Designing a nanobody against a bacterial helix-turn-helix domain protein

A leucine at the end of a helix marks the binding site on the target, a bacterial helix-turn-helix domain protein. Around it lie nonpolar side chains, charged groups and loop backbone.

Target sequence: MTNKVEMGSPNVFTDLGFPPQEAEALRIRADLMLTLRNLIRSRNWDINQATQNLEESPETIQALLQGKIAQFPIDQLIIMLTRAGMTVHIEVLPNVA

Starting nanobody sequence: QLQLVESGGGLVQAGGSMRLSCAASGTIIDYSVGWHRQAPGKQRELVARIVGGSTKYDDSVKGRFTISRDNTKNTVYLQMNSLKVEDTAVYYCAAIDVRYLEPFLGGLEYWGQGTQVTVSS

The predicted pose of the binder on its target:
Amino acid sequence: MTNKVEMGSPNVFTDLGFPPQEAEALRIRADLMLTLRNLIRSRNWDINQATQNLEESPETIQALLQGKIAQFPIDQLIIMLTRAGMTVHIEVLPNVA
Amino acid sequence: QLQLVESGGGLVQAGGSMRLSCAASGTIIDYSVGWHRQAPGKQRELVARIVGGSTKYDDSVKGRFTISRDNTKNTVYLQMNSLKVEDTAVYYCAAIDVRYLEPFLGGLEYWGQGTQVTVSS
């Protein structure tokens, strides 16, 4: 399953005052984190199963479930998604009005 | 729980200046902090917002208002210059923790009680 990030979608992070460049990265991090949390919950993984399947510490799984976006760079989120059996496809598109 | 207390409001003549302060009960470096205002009979509107080193302003106040932050005092300021009668409103300070997803998704925003600004002609 492939997650696609849409160019030009509303970005709540710009409403919070972030510049567009930073807001785009935050939006992508948020989308990937929400996908991971939804996978953990839909597969009914407890902490031990999530730790084992995602190959992360229990503390990291707790932080993910708590939504600590500041703690998760994009590359870490992609690795976790791949361990969960997902394929991440990234498209870079020109910014058009 | 983050608590916000506004101060600095009052009566000022058109063309004058005023500085509002928003004192937080804790560290605000990881928050997006904004000033909002609500005039009688109007909807509450964002005036200015600061997060990290970035600021954002409503078009009606650009060039006249400046938002700034002092992280050592956990305080956000709104410097208001060239005040107009239409700037009359209750001004509210609001903050969102940008370390967590839930506040971004319409979650927990902390609000102050508001301070009245009245600009007389």

That leucine is target L16. Numbering runs sequentially along each chain, without an antibody scheme. Every swap is in the binder, and the best version so far is called the working design. All structures and binding outcomes here are computed predictions, not laboratory measurements.

1. Q: In CDR2, S54 grazes target G17 and P19. In CDR3, L101 nestles among target A30, M33, L34, G67 and I69, sharing a backbone hydrogen bond with G67. Would you expect S54L with L101Q to help engagement? A: No, it should hinder engagement. The mutant cannot be placed reliably; polar glutamine plausibly suits this nonpolar pocket poorly.

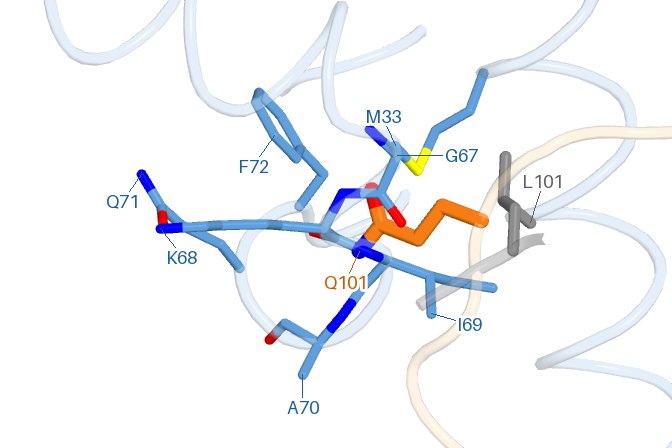
L101Q is overlaid on the earlier pose near target M33, G67 and I69, with the old side chain gray, the new orange and target residues blue. Here and below, any dashes link polar atoms that lie close in one sampled model; the text goes by what most predictions agree on, which may be fewer bonds.

2. Q: In CDR3, R99 makes backbone hydrogen bonds with target I69 and A70, while Y100 rests against target K68. Would the R99Y, Y100W mutant lose grip? A: Yes, its predicted grip loosens greatly. No dependable arrangement emerges, though adjacent bulky rings might crowd this target loop.

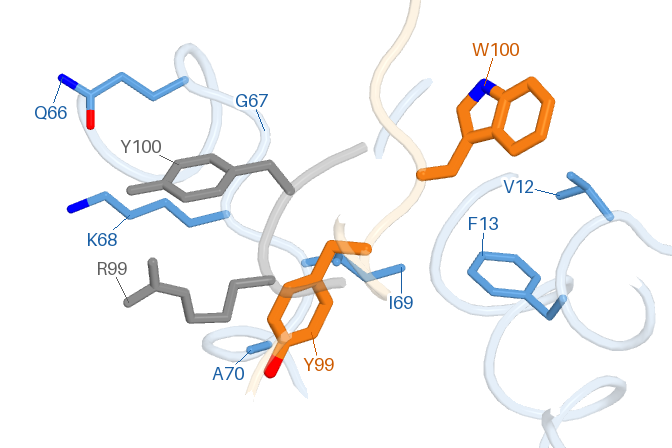
R99Y and Y100W are overlaid on the earlier pose near target K68, I69 and A70.

3. Q: CDR3's V98 meets target F18, and Y100 meets target K68. Is V98I with Y100F an improvement? A: No, it is a large predicted step backward. Its placement is uncertain, so contacts cannot say whether the added methyl or missing hydroxyl matters.

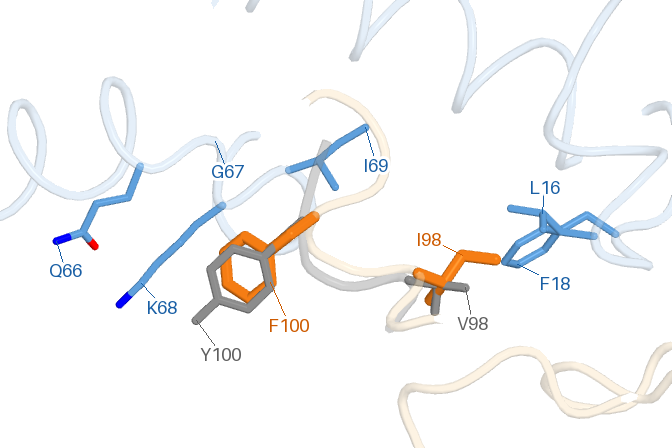
V98I and Y100F are overlaid on the earlier pose near target F18 and K68.

4. Q: S54 skims target G17 and P19, and CDR3's F104 leans on target F13 and L16. Does S54G with F104L sacrifice binding strength? A: No, computed strength improves, and this becomes the working design. Both positions keep their partners, while binder K56 settles against target D15 and loses its hydrogen bond to target T14. Leucine may fit more easily, or glycine may relax CDR2.

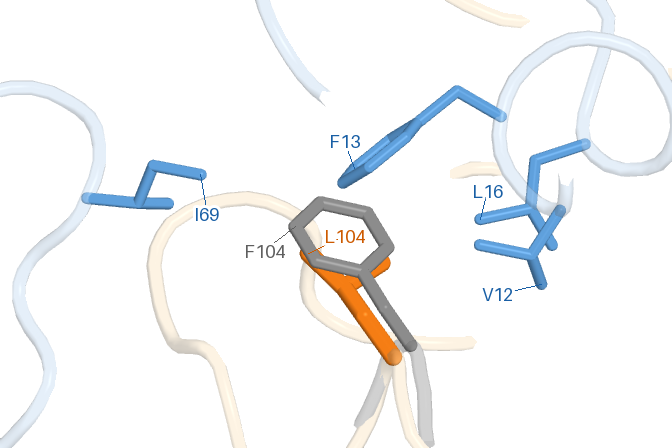
F104L is shown with target F13 and L16.

5. Q: G54 brushes target G17 and P19, and R99 bonds through its backbone to target I69. Is binding with G54E and R99I stronger or weaker? A: Much weaker, as modelled. Without a trustworthy structure, the cause stays open; losing glycine or adding a beta-branched residue could strain either loop.

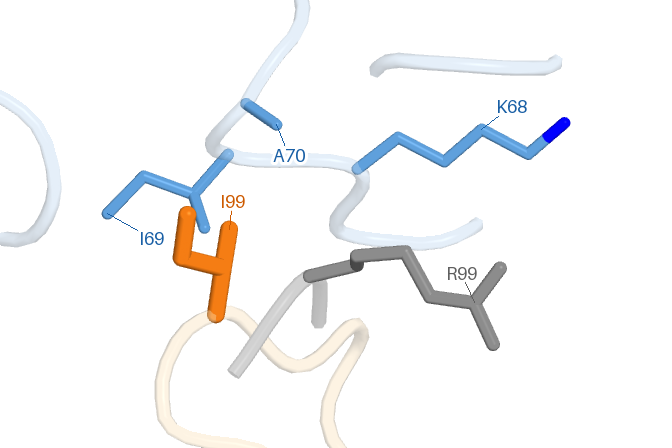
R99I is overlaid on the earlier pose near target K68, I69 and A70.

6. Q: CDR2's G52 has no consistent partner, and R99 holds the backbone of target I69. Would you expect G52R with R99N to help? A: Yes, it should help, and both swaps carry forward. N99 keeps that bond and adds packing and a backbone bond with target A70, while R52 just reaches target E22. Moving positive charge from near target K68 toward this acid may contribute.

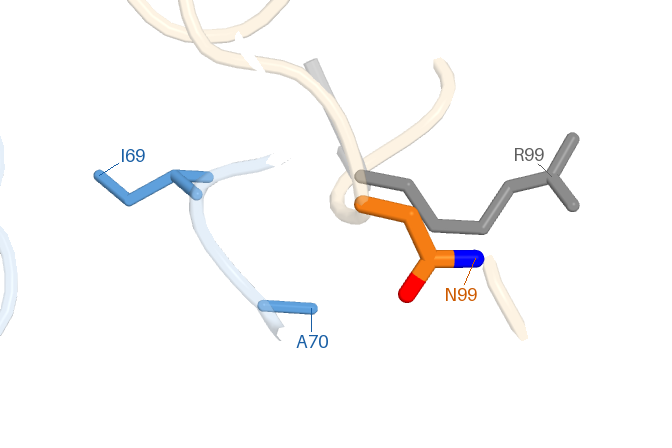
R99N is shown with target I69 and A70.

7. Q: G54 lightly contacts target G17 and P19, and CDR2's K56 forms a salt bridge with target D15. Would the G54S, K56Y mutant lose grip? A: Yes, its grip is expected to loosen. S54 rests on target P19, but Y56 only skims target T14, D15 and G17. Binder S32 loses packing with target L16, and binder T55 its backbone bond to target G17. The missing salt bridge is a likely contributor.

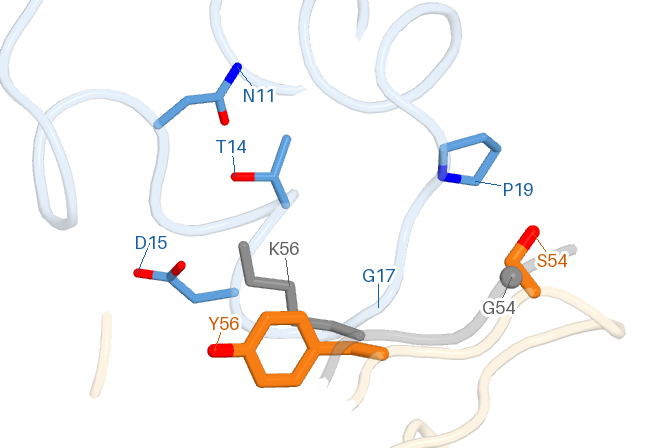
K56Y and G54S are shown with target D15, G17 and P19.

8. Q: N99 bonds to the backbone of target I69 and A70, and L104 now lies against target F13. Is N99G with L104I an improvement? A: Yes, a predicted improvement, and the working design takes both swaps. G99 retains only the bond to target I69, while I104 spans target V12, F13 and L16. Broader nonpolar packing may explain the gain, though glycine's flexibility could share in it.

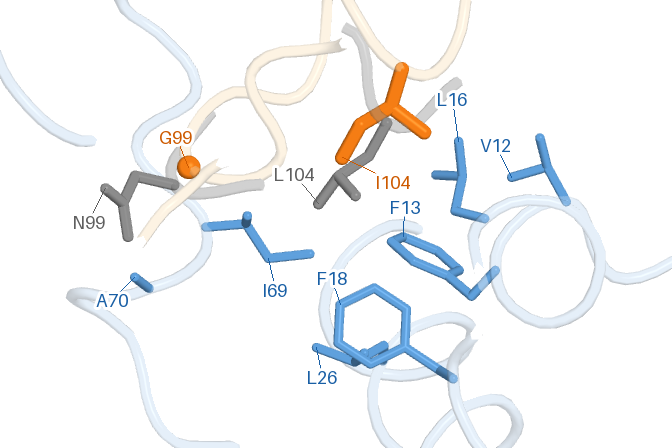
L104I and N99G are shown with target V12, F13, L16 and I69.

9. Q: L101 fills the pocket by target M33 and L34, and I104 covers target V12, F13 and L16. Does L101A with I104W sacrifice strength? A: Yes, predicted strength falls sharply. The new contacts are uncertain, but alanine probably leaves a cavity, and tryptophan may be too large.

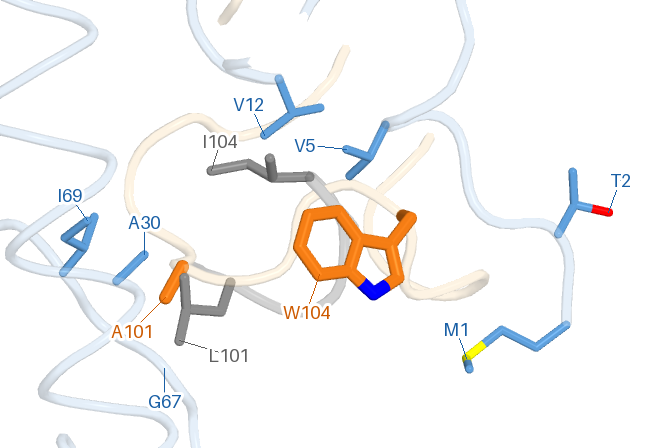
L101A and I104W are shown with target V12, A30, G67 and I69.

10. Q: CDR1's S32 touches target L16 and hydrogen-bonds to its backbone; CDR2's G53 grazes target P19 and E22. Is binding with S32T and G53L stronger or weaker? A: Weaker, by prediction. T32 keeps serine's contacts and L53 finds no lasting partner, while binder R49 bonds to target D15's backbone and binder R52 pairs with target E22. These contacts do not explain the decline.

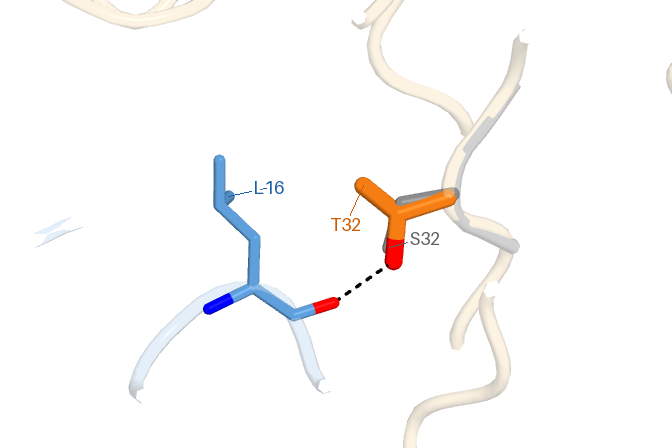
S32T is shown with target L16.

11. Q: K56 and CDR3's E102 form salt bridges with target D15 and R37, respectively. Would you expect K56H with E102Q to help? A: No, it should hinder engagement. H56 merely brushes target G17, and Q102 scarcely reaches target R37. Losing the charge pairs is the likely cost, though their shares cannot be separated.

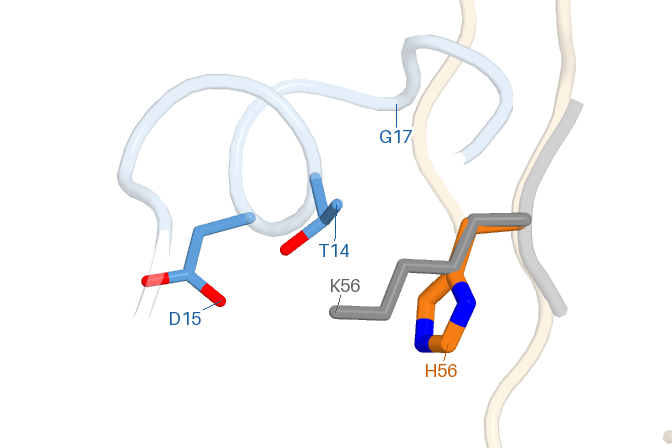
K56H is shown with target T14, D15 and G17.

12. Q: CDR2's V51 sits against target G17 and F18, and L101 occupies its pocket by target M33. Would the V51A, L101M mutant lose grip? A: Yes, its modelled grip loosens greatly. Both positions keep their partners, and M101 also reaches target R37, so the contacts offer no clear explanation. Smaller alanine and flexible methionine may fit less snugly.

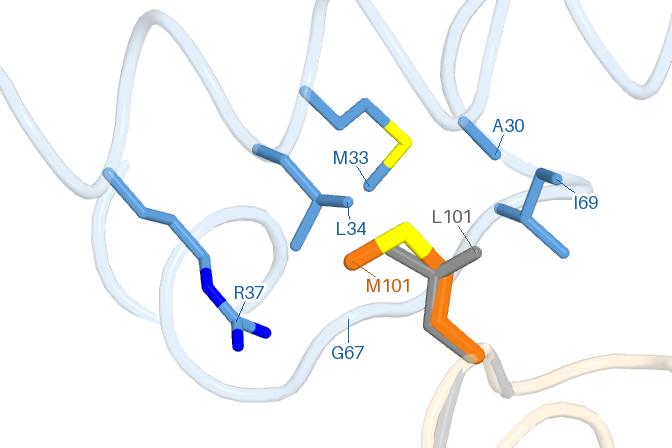
L101M is shown with target A30, M33, L34 and R37.

13. Q: S32 hydrogen-bonds to target L16, and CDR2's T55 skims target G17. Is S32M with T55L an improvement? A: No, it is a large computed step backward. M32 touches target L16 without the bond, and L55 stays marginal. Binder R49 and R52 gain contacts, but the bridge to target D15 disappears, as does packing of binder I96 and I104 against target L16 and V12, respectively. Methionine's bulk may unsettle the interface.

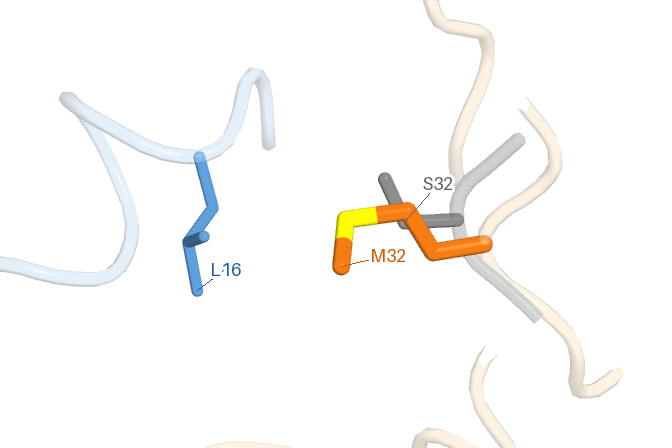
S32M is shown with target L16.

14. Q: CDR2's R49 lies against target L16, and G99 bonds to target I69. Does R49T with G99E sacrifice strength? A: No, predicted strength is roughly preserved, and the working design stays unchanged. T49 keeps the packing and bonds to target L16's backbone, binder V51 also reaches that leucine, and E99 adds packing and a backbone bond with target A70. The extra contacts bring no evident advantage.

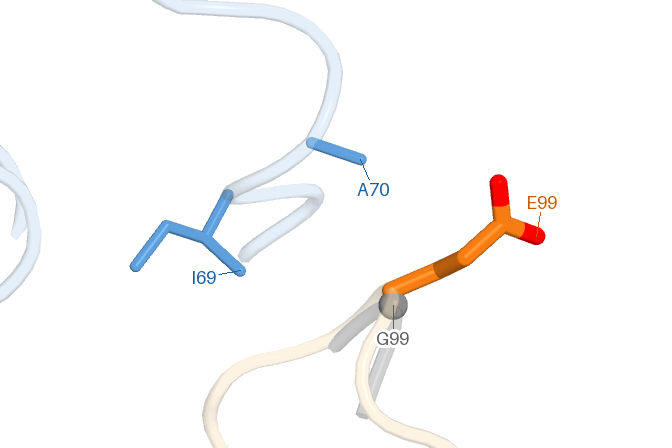
G99E is shown with target I69 and A70.

15. Q: S32 bonds to target L16, and L101's pocket includes target A30 and I69. Is binding with S32A and L101F stronger or weaker? A: Far weaker, as predicted. A32 loses the bond, and F101 trades target A30 and I69 for R37. Binder I96 leaves target L16, although binder R49 and Y100 gain contacts. The missing hydroxyl and a poorly seated ring could both matter.

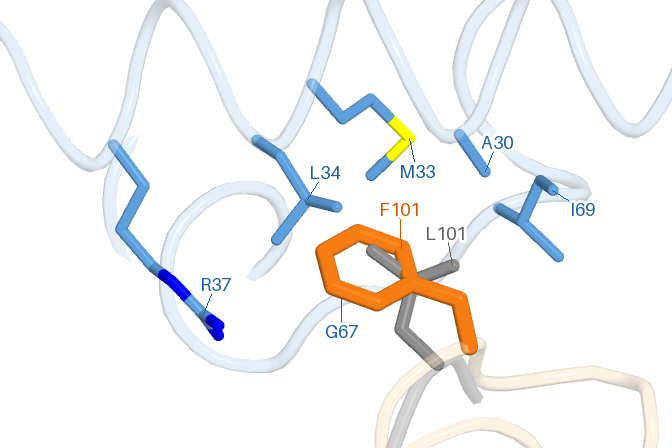
L101F is shown with target A30, M33, R37 and I69.

16. Q: R52 grazes target F18 and E22, and G53 brushes target P19 and E22. Would you expect R52Q with G53D to help? A: No, predicted engagement seems unaffected, and neither swap is kept. Neither new residue holds a regular contact, suggesting that these light touches contribute little.

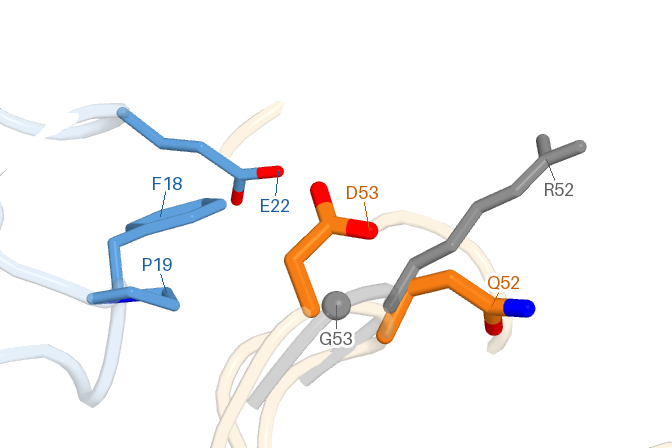
G53D and R52Q are shown with target F18, P19 and E22.

The best design overall is mutant 8, which differs from the start by G52R, S54G, R99G and F104I. It is predicted to bind far better than the start, with moderate confidence in its modelled interface.

Final sequence: QLQLVESGGGLVQAGGSMRLSCAASGTIIDYSVGWHRQAPGKQRELVARIVRGGTKYDDSVKGRFTISRDNTKNTVYLQMNSLKVEDTAVYYCAAIDVGYLEPILGGLEYWGQGTQVTVSS

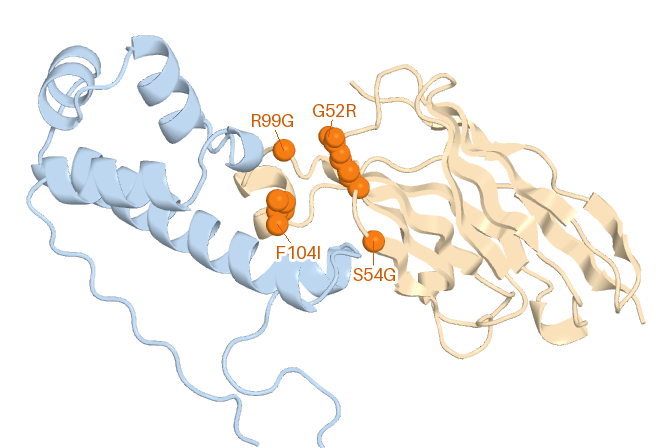
The whole final complex shows the target in pale blue and the binder in pale orange, with side chains that differ from the start as orange spheres.

Because the swaps come in pairs, single-position preferences are inferences. The predictions favor leucine at binder position 101, seated among target A30, M33, L34 and I69, and a medium aliphatic residue such as isoleucine at 104, covering target V12, F13 and L16. They favor a small hydrogen-bonding serine at 32, with binder V51, I96 and V98 around target L16 and F18, and binder L105 against target L34. They also favor keeping binder Y100 beside target K68, and binder K56 and E102 opposite target D15 and R37.

Binder position 99 bonds through its backbone and accepts glycine, asparagine or glutamate, while 49 and 52 also allow some variation. The predictions discourage replacing L101 or Y100, placing tryptophan at 104, putting bulky hydrophobic residues at 32 or 99, and giving up the salt bridges at 56 and 102.